User: The target is a response regulator receiver domain-containing protein from Flavobacteriaceae.

Target sequence: MLKSICIVDDSSIFLFTAEKMISFLNLAEEVITFKNGEEALTYFKNLKNNEQQFPDLTLLDINMPKMNGWEFLEALKELSIKALNIYIVSSSVDPTDIEKSNMYDVLNGYLYKPLSPEILREVIENCN

Starting minibinder sequence: SKIEKEKKRALKKAIELLREAAEKQNNKYLDKLVEFAKKQDAQDEEFLLDLTVLLAKVEYYPREELNKKIRELIKKFEARQ

Predicted starting complex, target first:
Amino acid sequence: MLKSICIVDDSSIFLFTAEKMISFLNLAEEVITFKNGEEALTYFKNLKNNEQQFPDLTLLDINMPKMNGWEFLEALKELSIKALNIYIVSSSVDPTDIEKSNMYDVLNGYLYKPLSPEILREVIENCN
Amino acid sequence: SKIEKEKKRALKKAIELLREAAEKQNNKYLDKLVEFAKKQDAQDEEFLLDLTVLLAKVEYYPREELNKKIRELIKKFEARQ
């Protein structure tokens, strides 16, 4: 069981279903959600500035308004925010997206939508 | 008990919404399922998990495959009544 999971995705259905699956399976104590990268980045900046713990796991969508997933990852890199379990979660099977994800040391993997209870449990159990 | 009656009403309503979604092939009924699911607070976890797993698929599955899964879920819920 993780202490905290952060989910960044502009889909209300994805946020709802992911959060509910995590809750029903008792996979985390806290789930924190954001509908775009800009709000998520503000949260991460505040954690860094206050020397607080980052989420144990972050599920990050690519295609979002205001700040997409790639722009969010670039911002984390510029701020030297490390030691995070971040997975891309996307419906894209484009090889160029997968290759681009390999450019980010902070990423632990690339997951395809929809997420299942089985995949969520597997990812969360591997965060240690 | 009052909790048992509320669970039966929730299950019956879910079956109704699922039938309408499969029969009418209208995304509006899927939206109703989402709103219904959000209103189910301390409900039976198995029932709500099953519904949640279905709803996680609605944006990504072809309609024919989604309808098949909806019909399977209806049968599962009817067996619990």

Every structure and binding effect discussed here is computed, not measured.

Is binding preserved in the Leu49→Ile + Ala56→Val variant of the starting binder?

Model: No, predicted binding is reduced. Both positions, on the binder's third helix, keep their target partners, Phe24 and Thr17 respectively. But the binder moves, gaining a hydrogen bond from Asp31 to target Ser12 while Thr52 and Val53 lose target Met21 and Pro117. The bulkier valine may crowd Thr17, though neither change is tested alone. The starting design remains the parent, the best so far on which each variant is built.

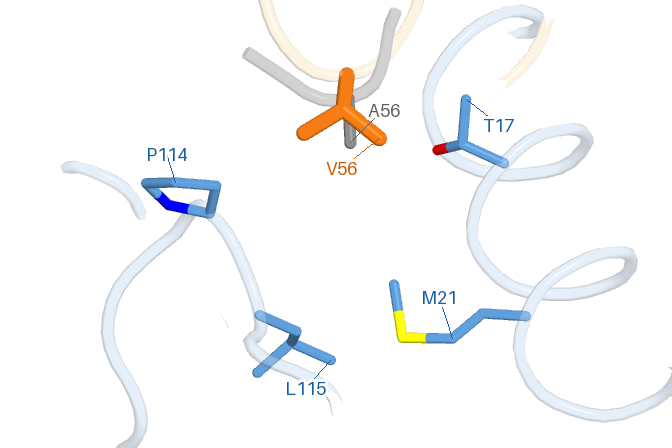
Ala56→Val near target Thr17, Met21, Pro114 and Leu115, with the old side chain gray, the new one orange and target residues blue. Dashes in these pictures mark polar contacts in a single prediction; some don't hold up in repeat predictions, and the text doesn't count them.

User: Is Lys38→Leu + Val53→Met + Lys57→Met an upgrade?

Model: No, it is a large predicted downgrade. Leu38, on the second helix, still meets target Phe16, and Met53 still meets target Met21 and Pro117, but Met57 only grazes target Pro114, where lysine rested. Binder Ala37 and Val58 also lose target Phe16 and Ile13. The blame cannot be divided among the changes.

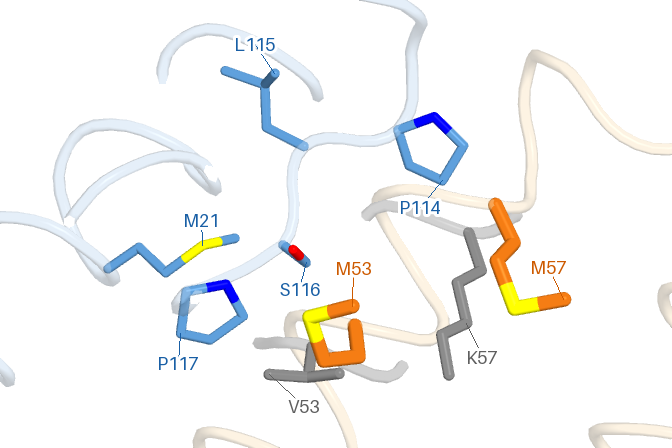
Val53→Met + Lys57→Met near target Met21, Pro114, Leu115 and Pro117.

User: What does Lys38→Gln do to affinity?

Model: It leaves predicted affinity about where it was. Glutamine lies against target Phe16 as lysine did, suggesting that this contact needs no positive charge. The parent stays.

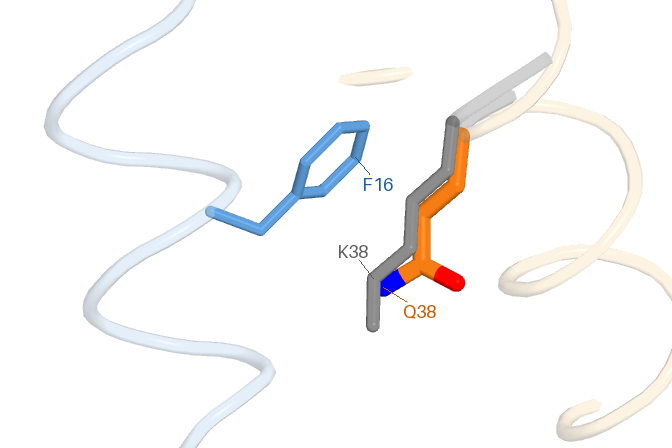
Lys38→Gln beside target Phe16.

User: If Thr52→Ile were built, would it beat the parent?

Model: Most likely yes, by the predictions. In the middle of the binder's third helix, threonine touches target Thr17 and Met21. Isoleucine keeps both and reaches Phe16 and Lys20 too. Replacing a hydroxyl with a larger hydrocarbon group probably suits this mostly nonpolar face of the target helix. This variant becomes the parent.

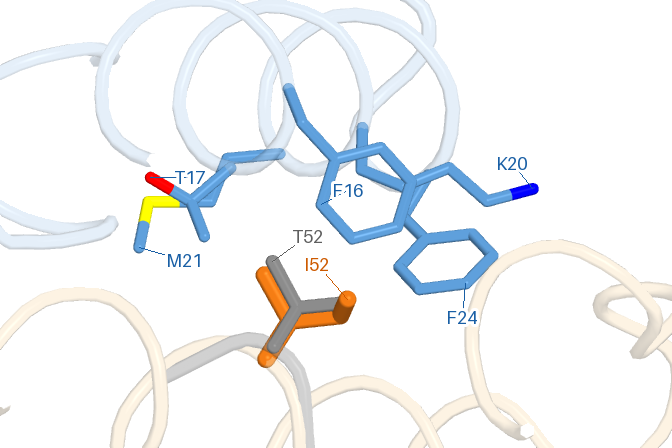
Thr52→Ile among target Phe16, Thr17, Lys20, Met21 and Phe24.

User: Assess whether Lys57→His damages binding.

Model: It does; predicted binding suffers. Both side chains, near the end of the third helix, touch Pro114 in a target loop, so the contacts do not explain the loss. Lysine's flexible chain may simply fit the proline better. Lys57 stays.

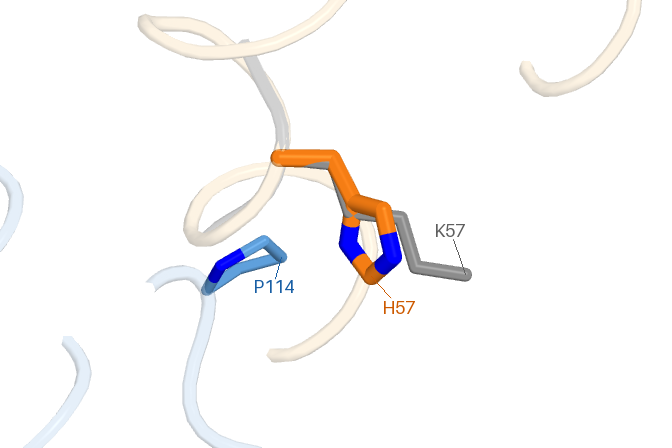
Lys57→His beside target Pro114.

User: Does binding survive Ala37→Trp + Val58→Phe?

Model: Predicted binding is sharply reduced. Trp37 and Phe58 keep the target partners of their smaller predecessors, Phe16 and Ile13, but the binder settles differently. Its Ile52 loses target Phe16 and Thr17, and its Val53 loses target Pro117, despite new contacts through binder Leu48 and Leu55. The rings probably need more room than the original arrangement offers, and neither is kept.

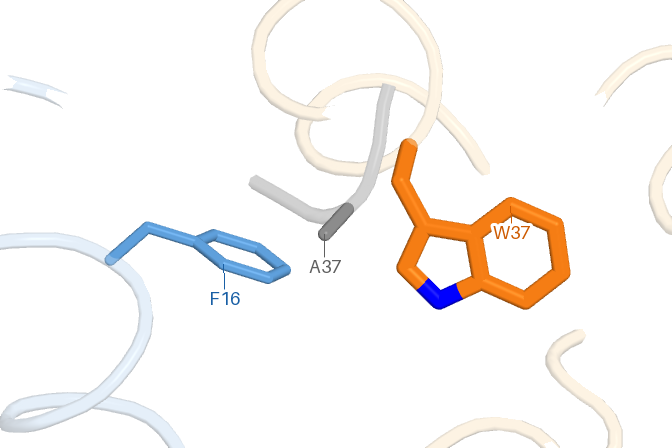
Ala37→Trp beside target Phe16, with the old binder overlaid on the new pose.

User: Is Ala42→Ile an upgrade?

Model: No, the prediction is a steep downgrade. Alanine, in the loop before the binder's third helix, just brushes target Phe24, and isoleucine has no lasting target contact. Binder Ile52, Val53 and Ala56 lose target Phe16, Pro117 and Thr17 respectively, while binder Val34 and Leu55 gain contacts. The harm looks indirect, perhaps because a branched residue disturbs the loop. Ala42 stays.

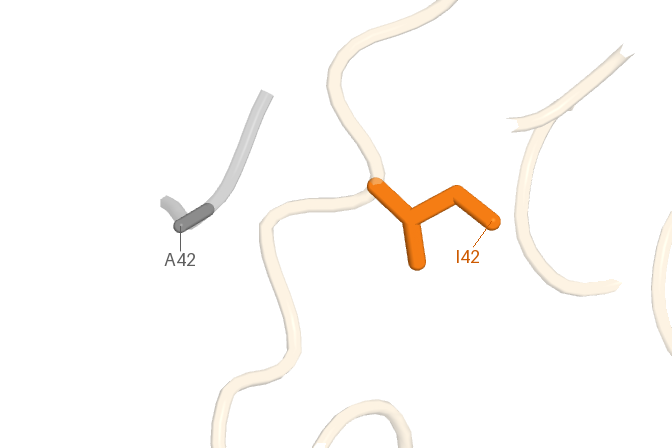
Ala42→Ile, with the old binder overlaid on the new pose and no target residue near enough to draw.

User: How does Ala37→Leu affect affinity?

Model: It greatly reduces predicted affinity. Leucine still touches target Phe16, but the binder is displaced. Its Leu55 gains target Ile13, Phe16 and Thr17, while Ile52, Val53 and Ala56 each lose a partner. Together with the tryptophan variant, this suggests little spare room at position 37, which remains alanine.

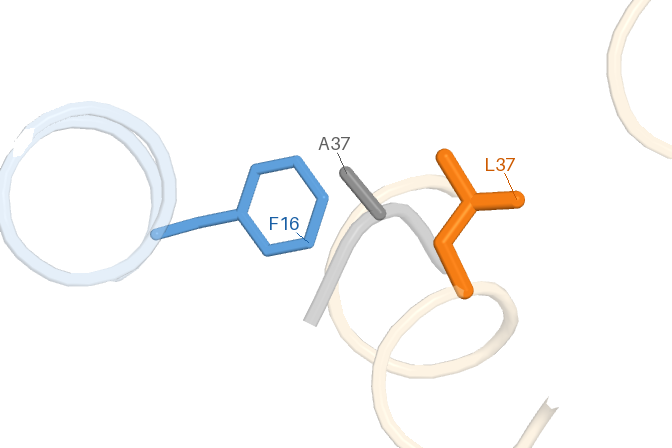
Ala37→Leu beside target Phe16, with the old binder overlaid on the new pose.

User: Would Tyr60→Ile outdo the parent?

Model: Probably not; they are predicted to be even. In the loop after the binder's third helix, tyrosine touches target Ser91, Lys113 and Pro114. Isoleucine gives up Ser91 and keeps the others, so the aromatic ring appears dispensable. The parent is unchanged.

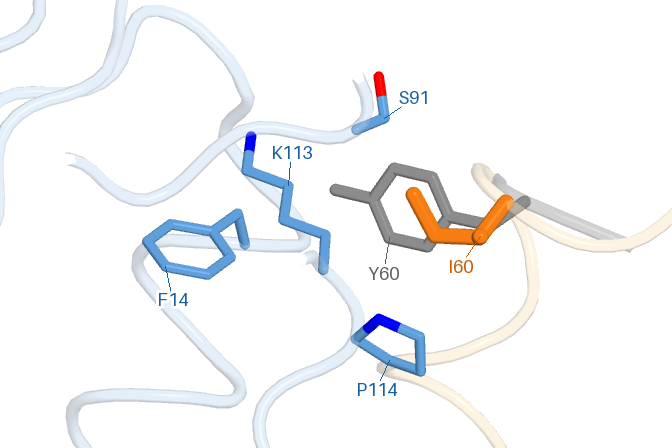
Tyr60→Ile near target Phe14, Ser91, Lys113 and Pro114.

User: Assess whether Gln40→Phe + Leu49→Met harms binding.

Model: It doesn't; predicted binding is stable. The binder's loop residue Gln40 skims target Lys20, whereas Phe40 finds no consistent partner. Met49 extends leucine's contact with target Phe24 to Met21 and Leu25. That wider nonpolar reach brings no net gain in this pairing, and neither change is carried forward.

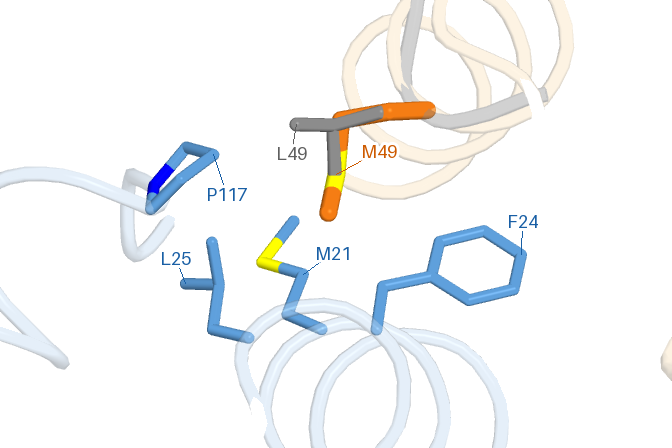
Leu49→Met near target Met21, Phe24, Leu25 and Pro117.

User: Is binding preserved with Arg9→Glu + Asp31→Glu + Tyr60→Glu?

Model: Yes, essentially preserved in the prediction. Binder positions 9 and 31, on the first and second helices, stay clear of the target before and after. Glu60 keeps tyrosine's contacts with target Lys113 and Pro114, and its carboxylate accepts a hydrogen bond from target Ser91. The new bond comes with no clear advantage, so the parent stays.

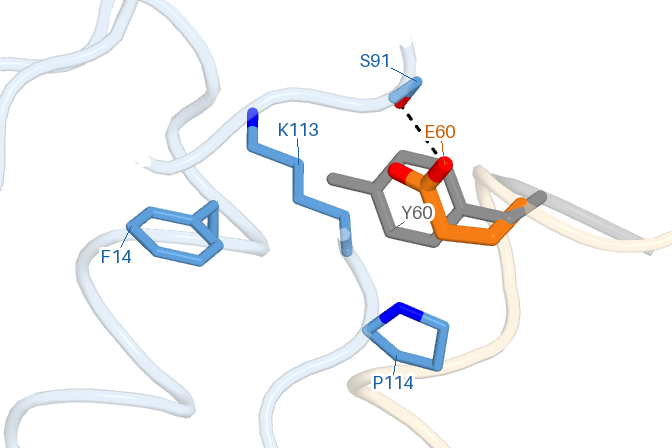
Tyr60→Glu near target Phe14, Ser91, Lys113 and Pro114.

User: Is Leu49→Phe + Tyr60→Glu an upgrade?

Model: Yes, a predicted upgrade. Where leucine touched only target Phe24, Phe49 also covers Met21, Leu25 and Pro117, a hydrophobic patch suited to a broad ring. Glu60 again hydrogen-bonds to target Ser91. Its neutral showing in the previous variant hints that the ring helps, but Phe49 is not tested alone. Both enter the new parent.

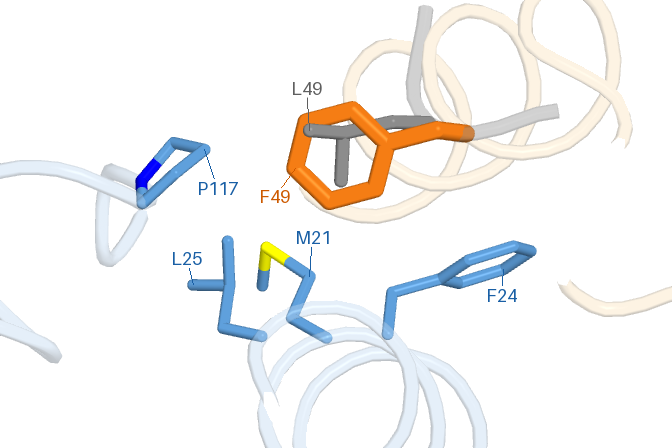
Leu49→Phe near target Met21, Phe24, Leu25 and Pro117.

User: What does Lys5→Arg do to affinity?

Model: Predicted affinity hardly moves. The change keeps a positive charge on the binder's first helix, and neither side chain engages the target. Lys5 is retained.

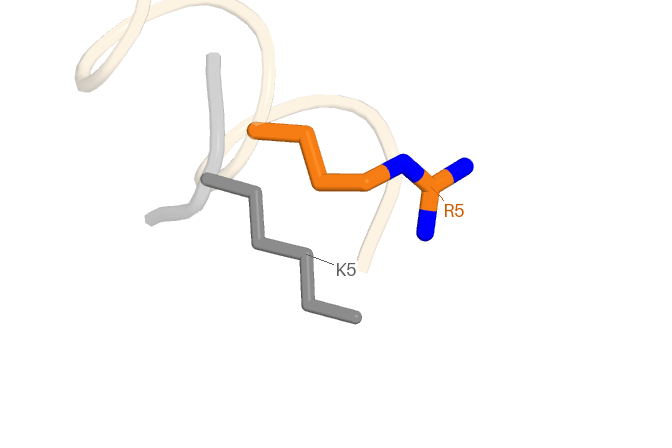
Lys5→Arg, with no target residue near enough to draw.

User: If Leu55→Arg + Glu60→Lys + Tyr61→Phe were built, would it beat the parent?

Model: Probably not; it is predicted to fall far short, with the binder docked in another place. Leu55 lightly touched target Ile13 and Thr17, whereas Arg55 forms a salt bridge with target Glu78. Lys60 leaves target Ser91, Lys113 and Pro114 for a salt bridge with Glu71 and a hydrogen bond to the backbone of Lys66. Phe61 loses tyrosine's contact with target Pro114. The added positive charge may favor that acidic surface over the original site. The parent stands.

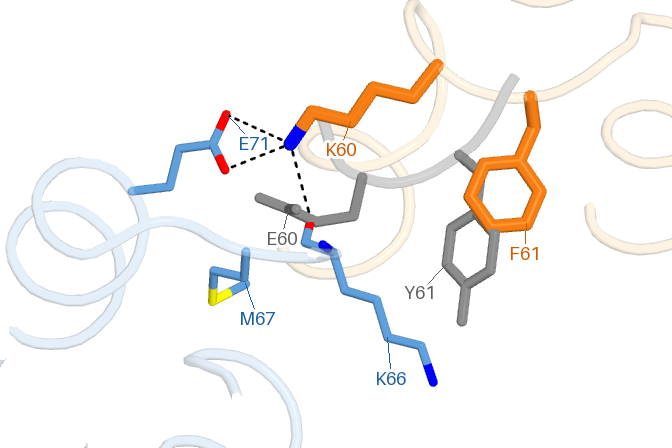
Glu60→Lys + Tyr61→Phe with target Lys66, Met67 and Glu71, the old binder overlaid on the new pose.

User: Assess whether Val58→Lys + Tyr61→Arg damages binding.

Model: It does; predicted binding suffers badly. In the parent, Val58 rests on target Ile13 and Tyr61 on target Pro114. The variant cannot be placed reliably, so its contacts are unknown. Charged side chains plausibly suit those nonpolar partners poorly, and both changes are dropped.

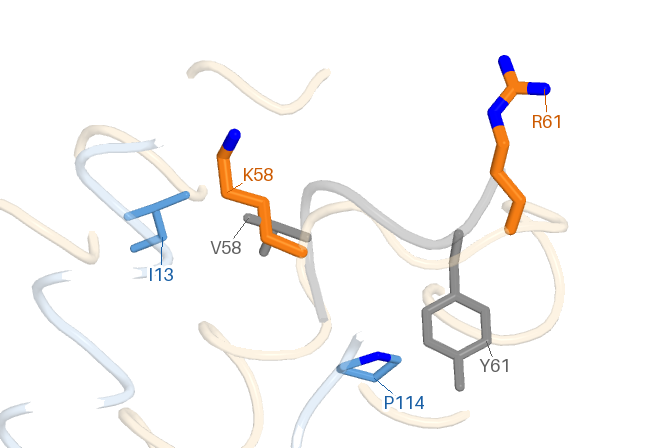
Val58→Lys + Tyr61→Arg with target Ile13 and Pro114.

User: Is binding preserved in the Ile52→Val + Leu55→Phe variant?

Model: No, predicted binding is much reduced. Val52 keeps target Lys20 and picks up Phe24, but gives up Phe16 and Thr17. Phe55 presses against target Ile13 and Phe16, where leucine made only glancing contact with Ile13 and Thr17. The binder slides, and its Phe49 loses target Met21, Leu25 and Pro117. Shrinking one residue while enlarging its helical neighbor may tilt the helix. The parent stays.

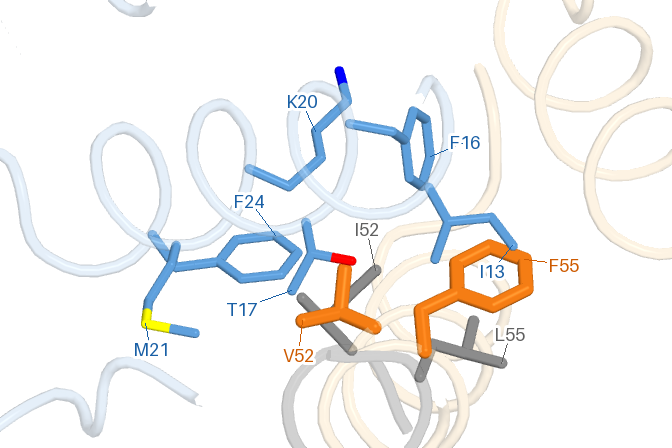
Ile52→Val + Leu55→Phe along target Ile13, Phe16, Thr17, Lys20, Met21 and Phe24.

User: Is Leu48→Val an upgrade?

Model: No, more of a sidegrade in the prediction. Leucine, early in the third helix, touches target Phe24, and the shorter valine no longer reaches it. That contact seems to matter little, perhaps because binder Phe49 also covers the ring. Leu48 stays.

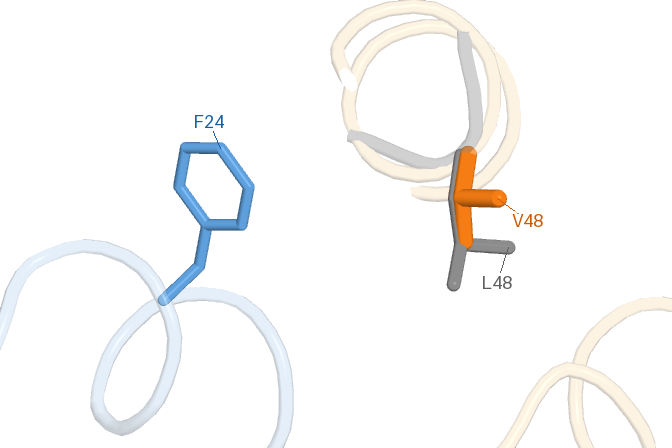
Leu48→Val near target Phe24.

User: What does Lys38→Ile + Phe49→Ile + Leu55→Met do to affinity?

Model: It raises predicted affinity. Ile38 gives up lysine's contact with target Phe16, which Met55 now reaches in place of leucine's faint touch on Ile13 and Thr17. Ile49 keeps only target Phe24 from the ring's broad patch. Binder Val34 loses target Ile13, and binder Ala37 and Ile52 lose Phe16. However, the first helix joins in, with Lys7 on target Phe24 and Ala10 on target Lys20 and Phe24.

That rearrangement may outweigh the losses, but no single change can be credited; Ile49 also appeared in the first variant, which fared worse. All three enter the new parent.

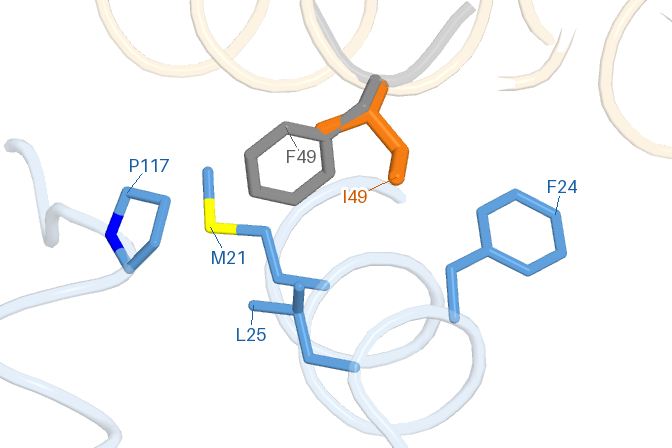
Phe49→Ile near target Met21, Phe24, Leu25 and Pro117.

User: Would Asn26→Gly beat the parent?

Model: Probably not; the predictions put them level. Neither residue in this binder loop contacts the target. Binder Lys7 loses target Phe24 without evident cost, and the change is not adopted.

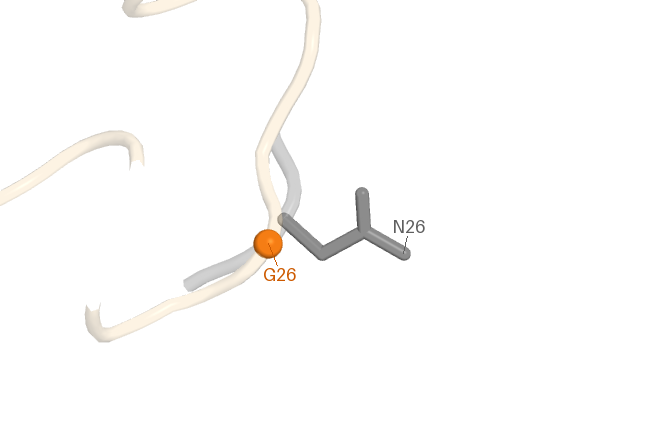
Asn26→Gly, with no target residue near enough to draw.

User: Which design is best overall?

Model: The one carrying Lys38→Ile + Leu49→Ile + Thr52→Ile + Leu55→Met + Tyr60→Glu. Its predicted binding is far better than the starting design's, and its interface is modelled with confidence.

Final sequence: SKIEKEKKRALKKAIELLREAAEKQNNKYLDKLVEFAIKQDAQDEEFLIDLIVLMAKVEEYPREELNKKIRELIKKFEARQ

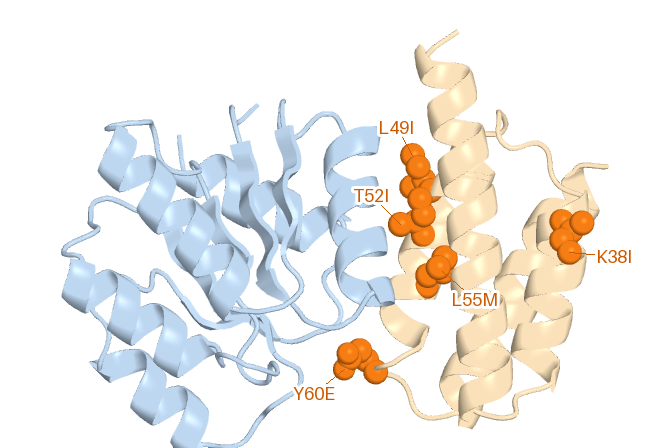
The whole final complex, with the target pale blue, the binder pale orange and side chains that differ from the start as orange spheres.

User: What does this target want from a binder?

Model: The predictions favor nonpolar cover along the target helix bearing Ile13, Phe16, Thr17, Lys20, Met21 and Phe24. The binder's third helix supplies much of it, and isoleucine at 52 is the only improvement isolated as a single change. Around it, the best design has Val53 against target Met21 and Pro117, Met55 against Phe16, a small Ala56 against Thr17 and Val58 against Ile13. Position 49 meets target Phe24 with a hydrophobic side chain whose best size seems to depend on its neighbors. The first helix adds Lys7, Ala10, Lys13, Ala14 and Leu17 along the same target helix, while the second ends up out of contact.

At the target's loops, the predictions favor lysine over histidine at binder position 57, which joins Tyr61 against target Pro114. Binder Glu59 and Glu60 hydrogen-bond to target Ser11 and Ser91, although position 60 also tolerates tyrosine or isoleucine.

They argue against enlarging binder Ala37 or Ala42. Combinations that put positive charge at binder positions 55, 58, 60 or 61, or an aromatic ring at 55 or 58, also fare badly, though those changes are not isolated. Added bulk is favored where it fills available space, as Ile52 appears to, and extra contacts alone are no assurance of better predicted binding.